# Mutating a minibinder against a response regulator

The target is a response regulator transcription factor from *Aneurinibacillus migulanus*.

Target sequence: MSMYFNFSQYTVKYRSKILSLYPKEFILLHFLYLHQGQSFSREQLLDHVWKMESPSARTVDDYIYRLRKKFEK

Starting binder: EVSPSSDYENDIHYYIRFFEDGENYLVIYYSSGGLVSFLEISKEVFEELAKKHGLENLEYLFLNDPELIDYEEAEKIDAFLEDLKEVVNQ

Predicted complex (target, then binder):
């Protein structure tokens, strides 16, 4: 496993990088990492990560964008 | 590095990003059908599968802004992504 998730601090260690994530970013990344190679619709991701909050599907796109930006650094 | 969800003009968009780290790529991809996937894969396997499906320029897969991709190229990308998922799930 190349990623280590620190649930107390919402940090992810990937090789030499340590990424500090907002809670929903952390939960989203952890879910996707646990299910590598599986495809999910935006609605499925909302149900698993945002559950009772029920934001718009665009929220998923925003959080994927945020994760991408953090990995590019 | 723009969210693709609100400005789609066509049904076929790909948003594929991968990050080089050592001998691996860390891949996050997103198709216009709304499917999201994540995987980690060796550079060697990634590049072999890309070549197998006739994806001659990996920079195309690095694009931050989705662009219109014709149907023939989209089929190659879809097949490539399915092979990536199968390799990771084995």
């Amino acid at each position: 496993m190349s990623m280590y998730f620190n649930f107390s601090q919402y940090t992810v260690k990937y090789r030499s990088k340590i990424l500090s994530l907002y809670p929903k970013e952390f939960i989203l990344l952890h879910f996707l990492y646990l299910h590598q190679g599986q495809s999910f619709s935006r609605e499925q991701l909302l149900d698993h990560v945002w559950k009772m909050e029920s934001p718009s599907a665009r929220t998923v796109d925003d959080y994927i964008y945020r994760l991408r930006k953090k990995f590019e650094k | 590095e723009v969210s693709p969800s609100s400005d789609y003009e066509n049904d076929i968009h790909y948003y594929i990003r991968f990050f080089e780290d050592g001998e691996n790529y860390l891949v996050i991809y997103y198709s216009s059908g709304g499917l999201v996937s994540f995987l980690e894969i060796s550079k060697e396997v990634f590049e072999e599968l890309a070549k197998k499906h006739g994806l001659e320029n990996l920079e195309y897969l690095f694009l931050n802004d989705p662009e219109l991709i014709d149907y023939e190229e989209a089929e190659k990308i879809d097949a490539f992504l399915e092979d990536l998922k199968e390799v990771v799930n084995q």

All structures and effects here are computed predictions, and none has been confirmed by experiment.

## Step 1: Y to E at position 15

The calculation favors this mutation, which becomes the baseline. The starting binder has no reliable placement on the target. Now E15, in the binder's first strand, forms a salt bridge with target R68, suggesting that a polar partner for this arginine helps position the binder.

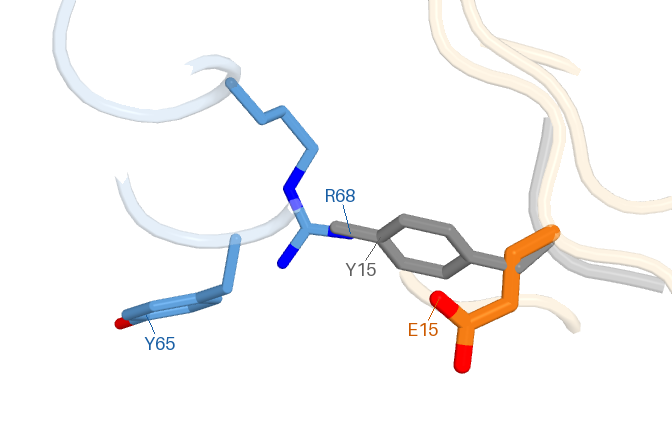
Y to E at position 15 near target Y65 and R68, with the old side chain gray, the new one orange and target residues blue. Dashes in these pictures mark polar contacts in a single prediction; the discussion ignores those that don't recur across predictions.

## Step 2: L to F at position 35

The predicted effect is negative. L35, in the third strand, rests against target S39, F40 and S41. With F35 the binding arrangement becomes uncertain, perhaps because the rigid ring fits this loop poorly.

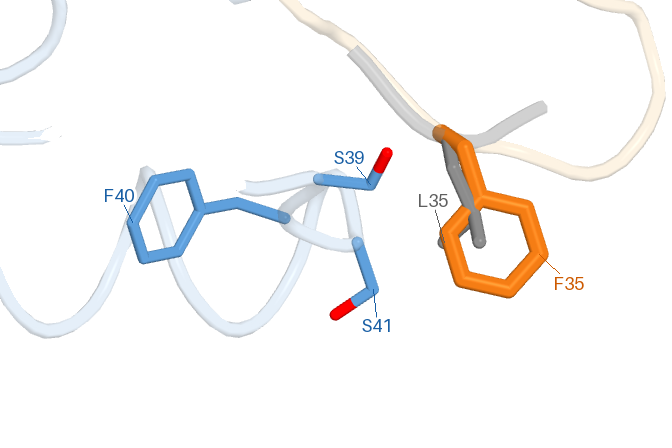
L to F at position 35, with target S39, F40 and S41.

## Step 3: V to I at position 36

This mutation is predicted to improve binding and is kept. Both residues make a backbone hydrogen bond to target F40 and pack against target L45. The partners are unchanged, but isoleucine's extra carbon may fill this hydrophobic site better.

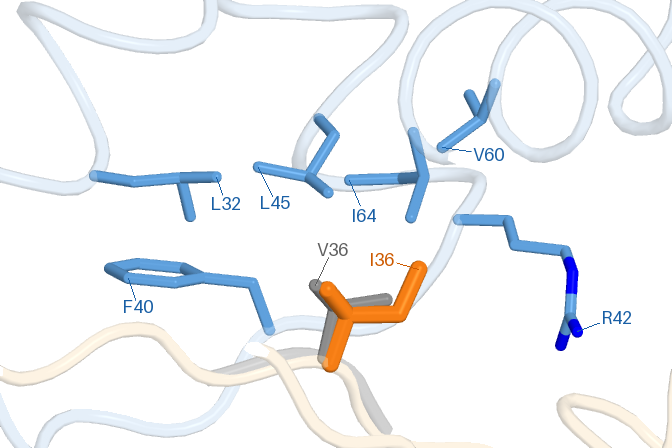
V to I at position 36, with target residues including F40, L45 and I64.

## Step 4: K to L at position 85

The result is a poorer predicted binder. K85, in the second helix, touches target G37 and hydrogen-bonds to target S39. Leucine keeps only the packing, and a new bond from binder N89 to the target G37 backbone apparently does not compensate.

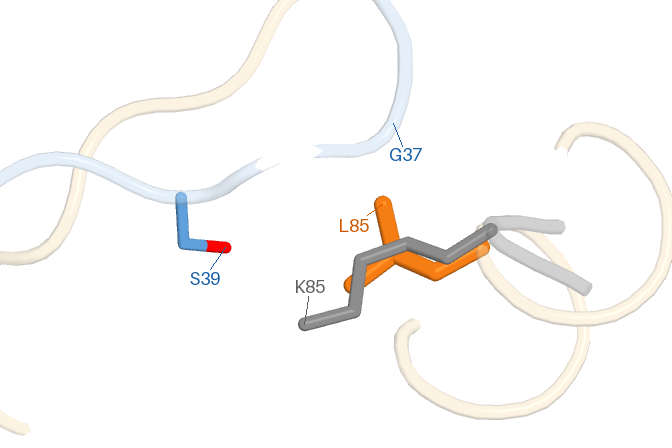
K to L at position 85, with target G37 and S39.

## Step 5: R to L at position 17

The calculation disfavors this change. R17, in the first strand, packs against target R68 despite their like charges. Leucine keeps that contact without the repulsion, but binder F38 loses target M3. The position may simply prefer a long, polar side chain.

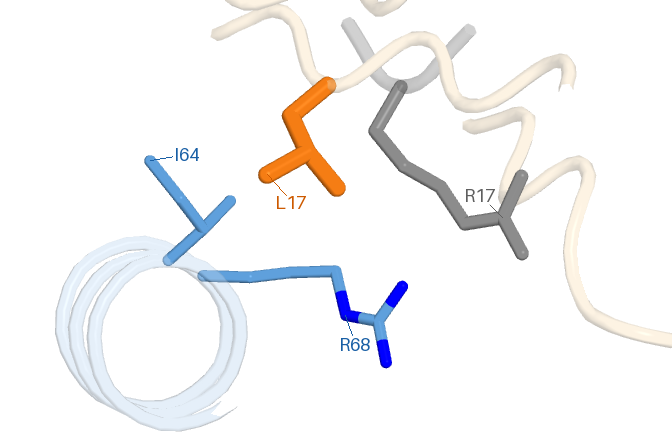
R to L at position 17, with target I64 and R68.

## Step 6: L to Y at position 39

The predicted effect is strongly negative. L39, in the third strand, only grazes target Q36 and G37, yet tyrosine leaves the complex without a dependable model. There may be too little room for its ring.

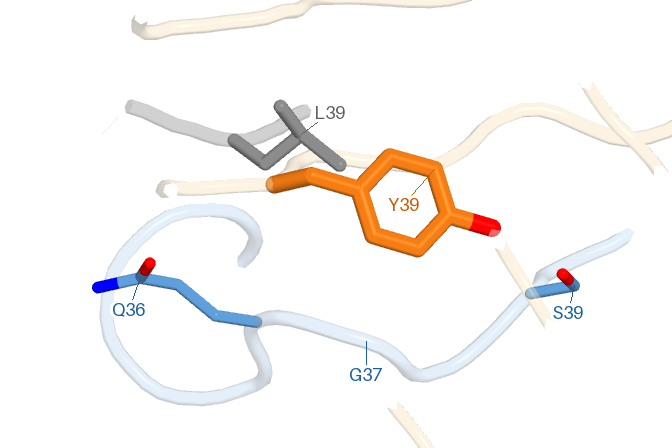
L to Y at position 39, with target Q36, G37 and S39.

## Step 7: E to D at position 47

This mutation is predicted to impair binding. Neither residue, in the first helix, touches the target consistently. Binder Y30 loses its packing against target D61, but the contacts do not show why.

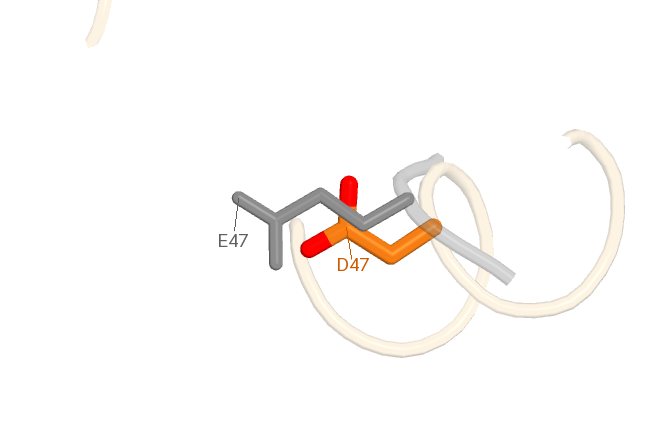
E to D at position 47, with no target residue close enough to draw.

## Step 8: G to E at position 34

This variant is a much poorer predicted binder. G34, in the third strand, hydrogen-bonds through its backbone to target R42. Glutamate could in principle pair with that arginine, but no convincing complex emerges. The site may need glycine's small size or backbone freedom.

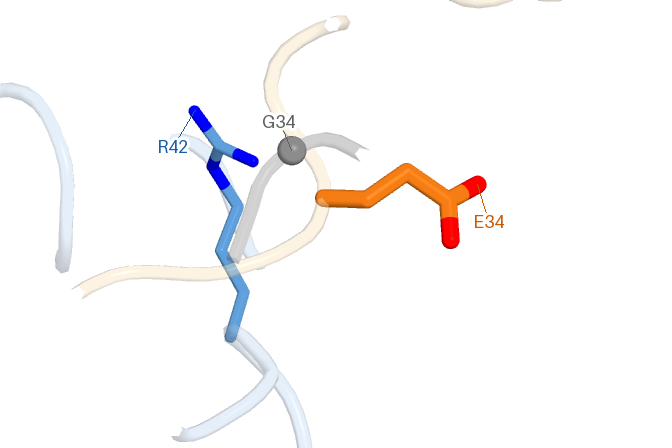
G to E at position 34, with target R42.

## Step 9: D to E at position 21

The predicted effect is positive, and E21 joins the baseline. D21, in the first strand, lies against target Y14 and R15. Glutamate keeps the Y14 contact and forms a salt bridge with target K17, probably thanks to its longer reach. Binder I28 and F38 gain packing on target R68 and F71, respectively, while binder S37 and K85 lose hydrogen bonds to target S39.

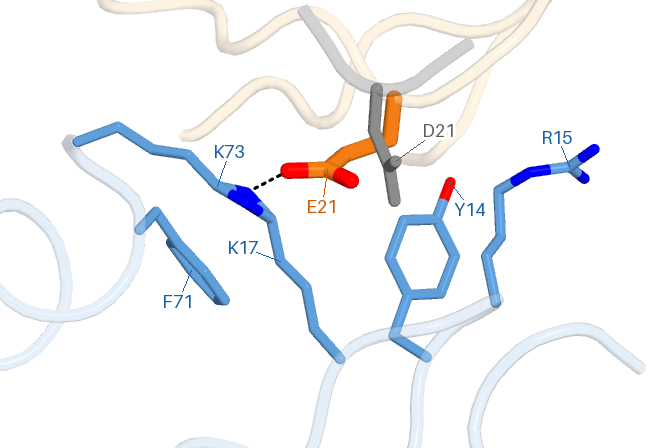
D to E at position 21, with target residues including Y14, R15 and K17.

## Step 10: R to E at position 17

The calculation is essentially indifferent, so R17 stays. Glutamate forms a salt bridge with target R68 but sits near the negative target E72. One repulsion seems to replace another, which may explain why the two charges fare alike.

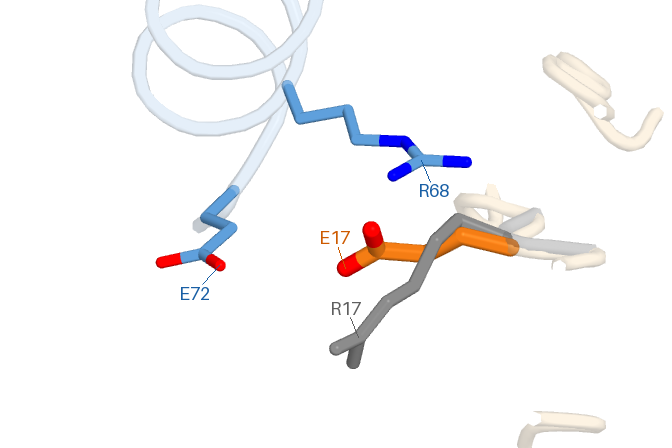
R to E at position 17, with target R68 and E72.

## Step 11: Y to F at position 30

The calculation strongly disfavors this mutation. Y30, in the second strand, packs against target R42, D61 and I64 and hydrogen-bonds to D61. Phenylalanine retains only I64, and binder F38 and E40 also lose packing. Hydrogen bonds gained at target G37 and S39 do not make up for this, suggesting that the hydroxyl is an important anchor.

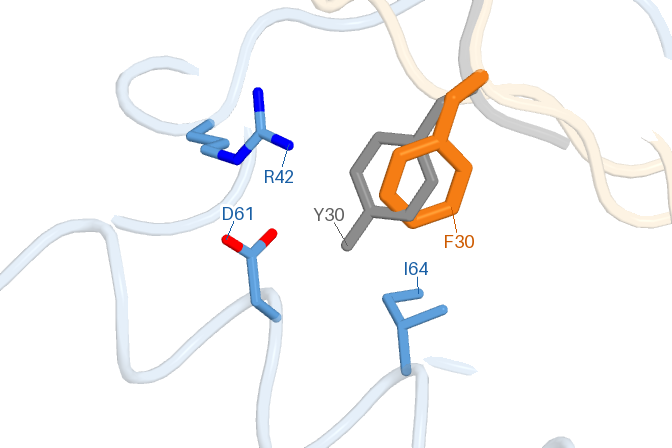
Y to F at position 30, with target R42, D61 and I64.

## Step 12: F to L at position 38

This gives a better predicted binder and a new baseline. F38, in the third strand, touches target M3, L29, L32, Y33, Q36 and F71. Leucine keeps only L32 and Y33, along with the backbone hydrogen bond to target G37. However, binder E15 and I28 gain backbone hydrogen bonds to target R68, although I28 loses target I64. The smaller side chain may let the sheet settle better.

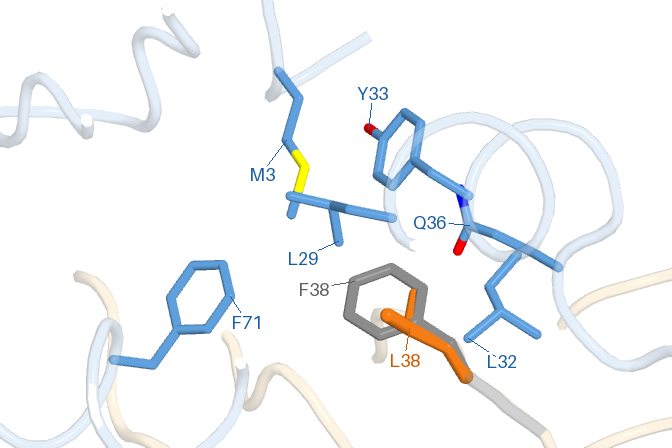
F to L at position 38, with target residues including L32, Y33 and F71.

## Step 13: N to Y at position 24

Predicted binding is sharply impaired. N24, in the second strand, just brushes target S2, whereas tyrosine packs against target R15 and binder E21 gains a hydrogen bond to target S16. These contacts do not explain so large a loss.

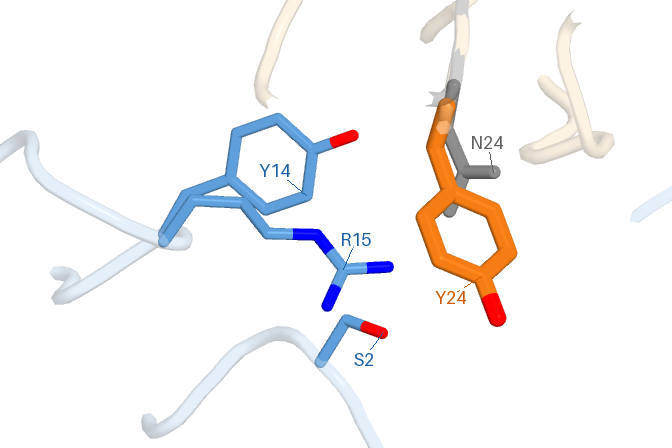
N to Y at position 24, with target S2, Y14 and R15.

## Step 14: L to E at position 35

The mutation is disfavored by the calculation. Glutamate still touches target S39 and F40 but loses S41, and binder I28 loses its contacts with target R68. Taken with step 2, this suggests a preference for a moderately sized aliphatic side chain.

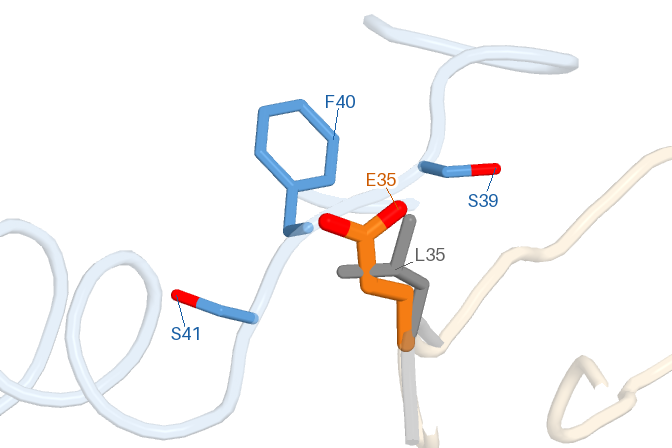
L to E at position 35, with target S39, F40 and S41.

## Step 15: E to Q at position 15

The predicted effect is neutral, and E15 remains. Glutamine replaces the salt bridge to target R68 with a hydrogen bond and preserves the backbone bond. Among other shifts, binder R17 gains a salt bridge with target E72. A polar side chain therefore seems sufficient here, even without a charge.

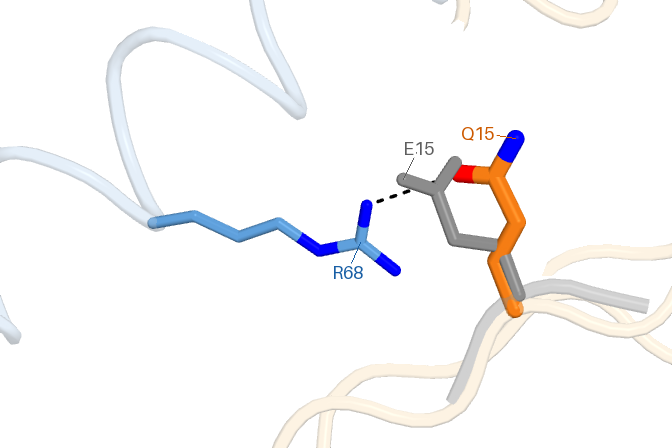
E to Q at position 15, with target R68.

## Step 16: F to V at position 19

Valine is predicted to impair binding. F19, in the first strand, spans target R68, F71 and E72, while V19 reaches only F71. Binder E15 and I28 also lose their backbone bonds to target R68, so the ring probably supports the neighboring contacts.

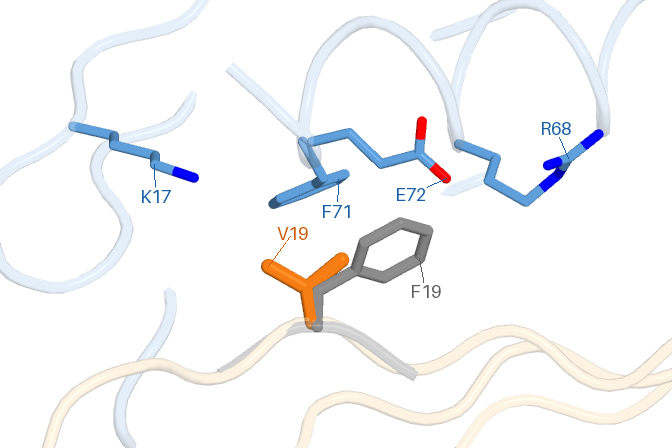
F to V at position 19, with target residues including R68, F71 and E72.

## Step 17: R to E at position 17, S to N at position 31, I to L at position 36

Together these mutations have a negative predicted effect. E17 again pairs with target R68 near E72. In the second strand, N31 loses serine's faint contact with target S39. L36 adds packing on target L32, but binder Y30 loses packing on target D61 and R68. E17 alone was neutral on an earlier baseline, yet no single mutation can be blamed.

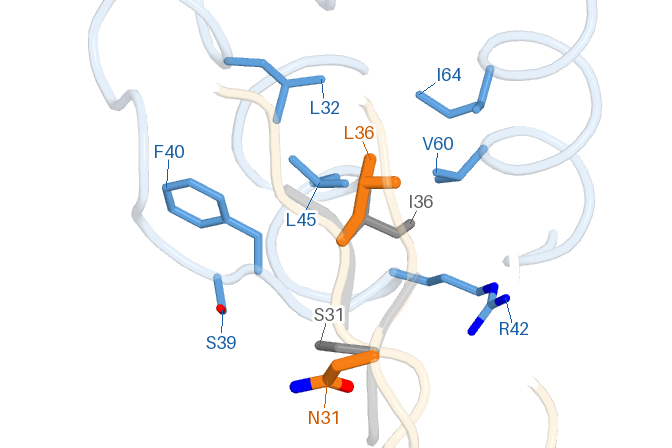
I to L at position 36 and S to N at position 31, with target residues including L32, S39, F40 and L45.

## Step 18: E to D at position 15, N to S at position 24, S to G at position 31

The combination is favored by the calculation and is kept. D15 retains the salt bridge and backbone bond to target R68, though not the packing. S24 gains a hydrogen bond to target R15, G31 makes no lasting contact, and binder G34 loses its bond to target R42. The new hydrogen bond may help, but the three effects cannot be separated.

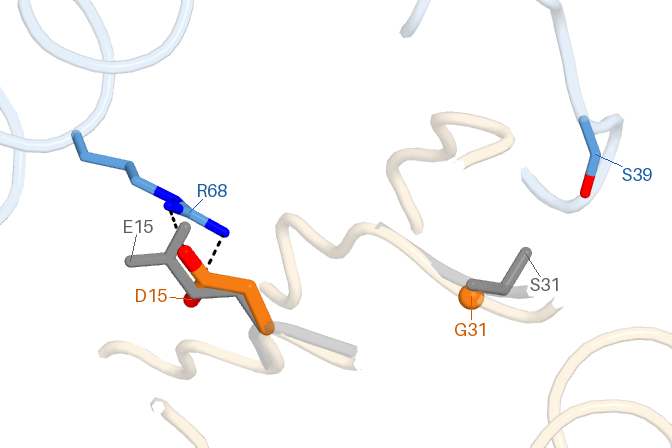
E to D at position 15 and S to G at position 31, with target S39 and R68.

## The final design

The best design carries D15, E21, S24, G31, I36 and L38. It is a far better predicted binder than the start, with a confidently modelled interface.

Final binder: EVSPSSDYENDIHYDIRFFEEGESYLVIYYGSGGLISLLEISKEVFEELAKKHGLENLEYLFLNDPELIDYEEAEKIDAFLEDLKEVVNQ

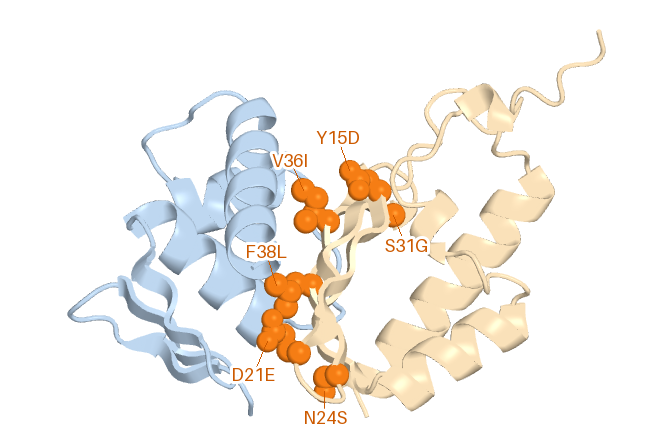
The final complex, with the target pale blue, the binder pale orange and side chains that differ from the start as orange spheres.

## What the target wants

The predictions favor a binder whose third strand pairs with the target loop, through backbone bonds from positions 36 and 38 to target F40 and G37. Aliphatic side chains suit this strand: L35, I36, L38 and L39.

Around target R68 and F71, they favor a polar residue at binder position 15, a long polar one at 17 and an aromatic ring at 19, with I28 packing alongside. Binder Y30 supplies a hydroxyl for target D61, E21 an acid for target K17, and K85 a hydrogen bond to target S39. Binder E40 and S24 engage target R15 in the final model, though neither is tested alone.

The predictions argue against aromatic rings at binder positions 24, 35 and 39, glutamate at 34 or 35, and trimming F19, Y30 or even the distant E47.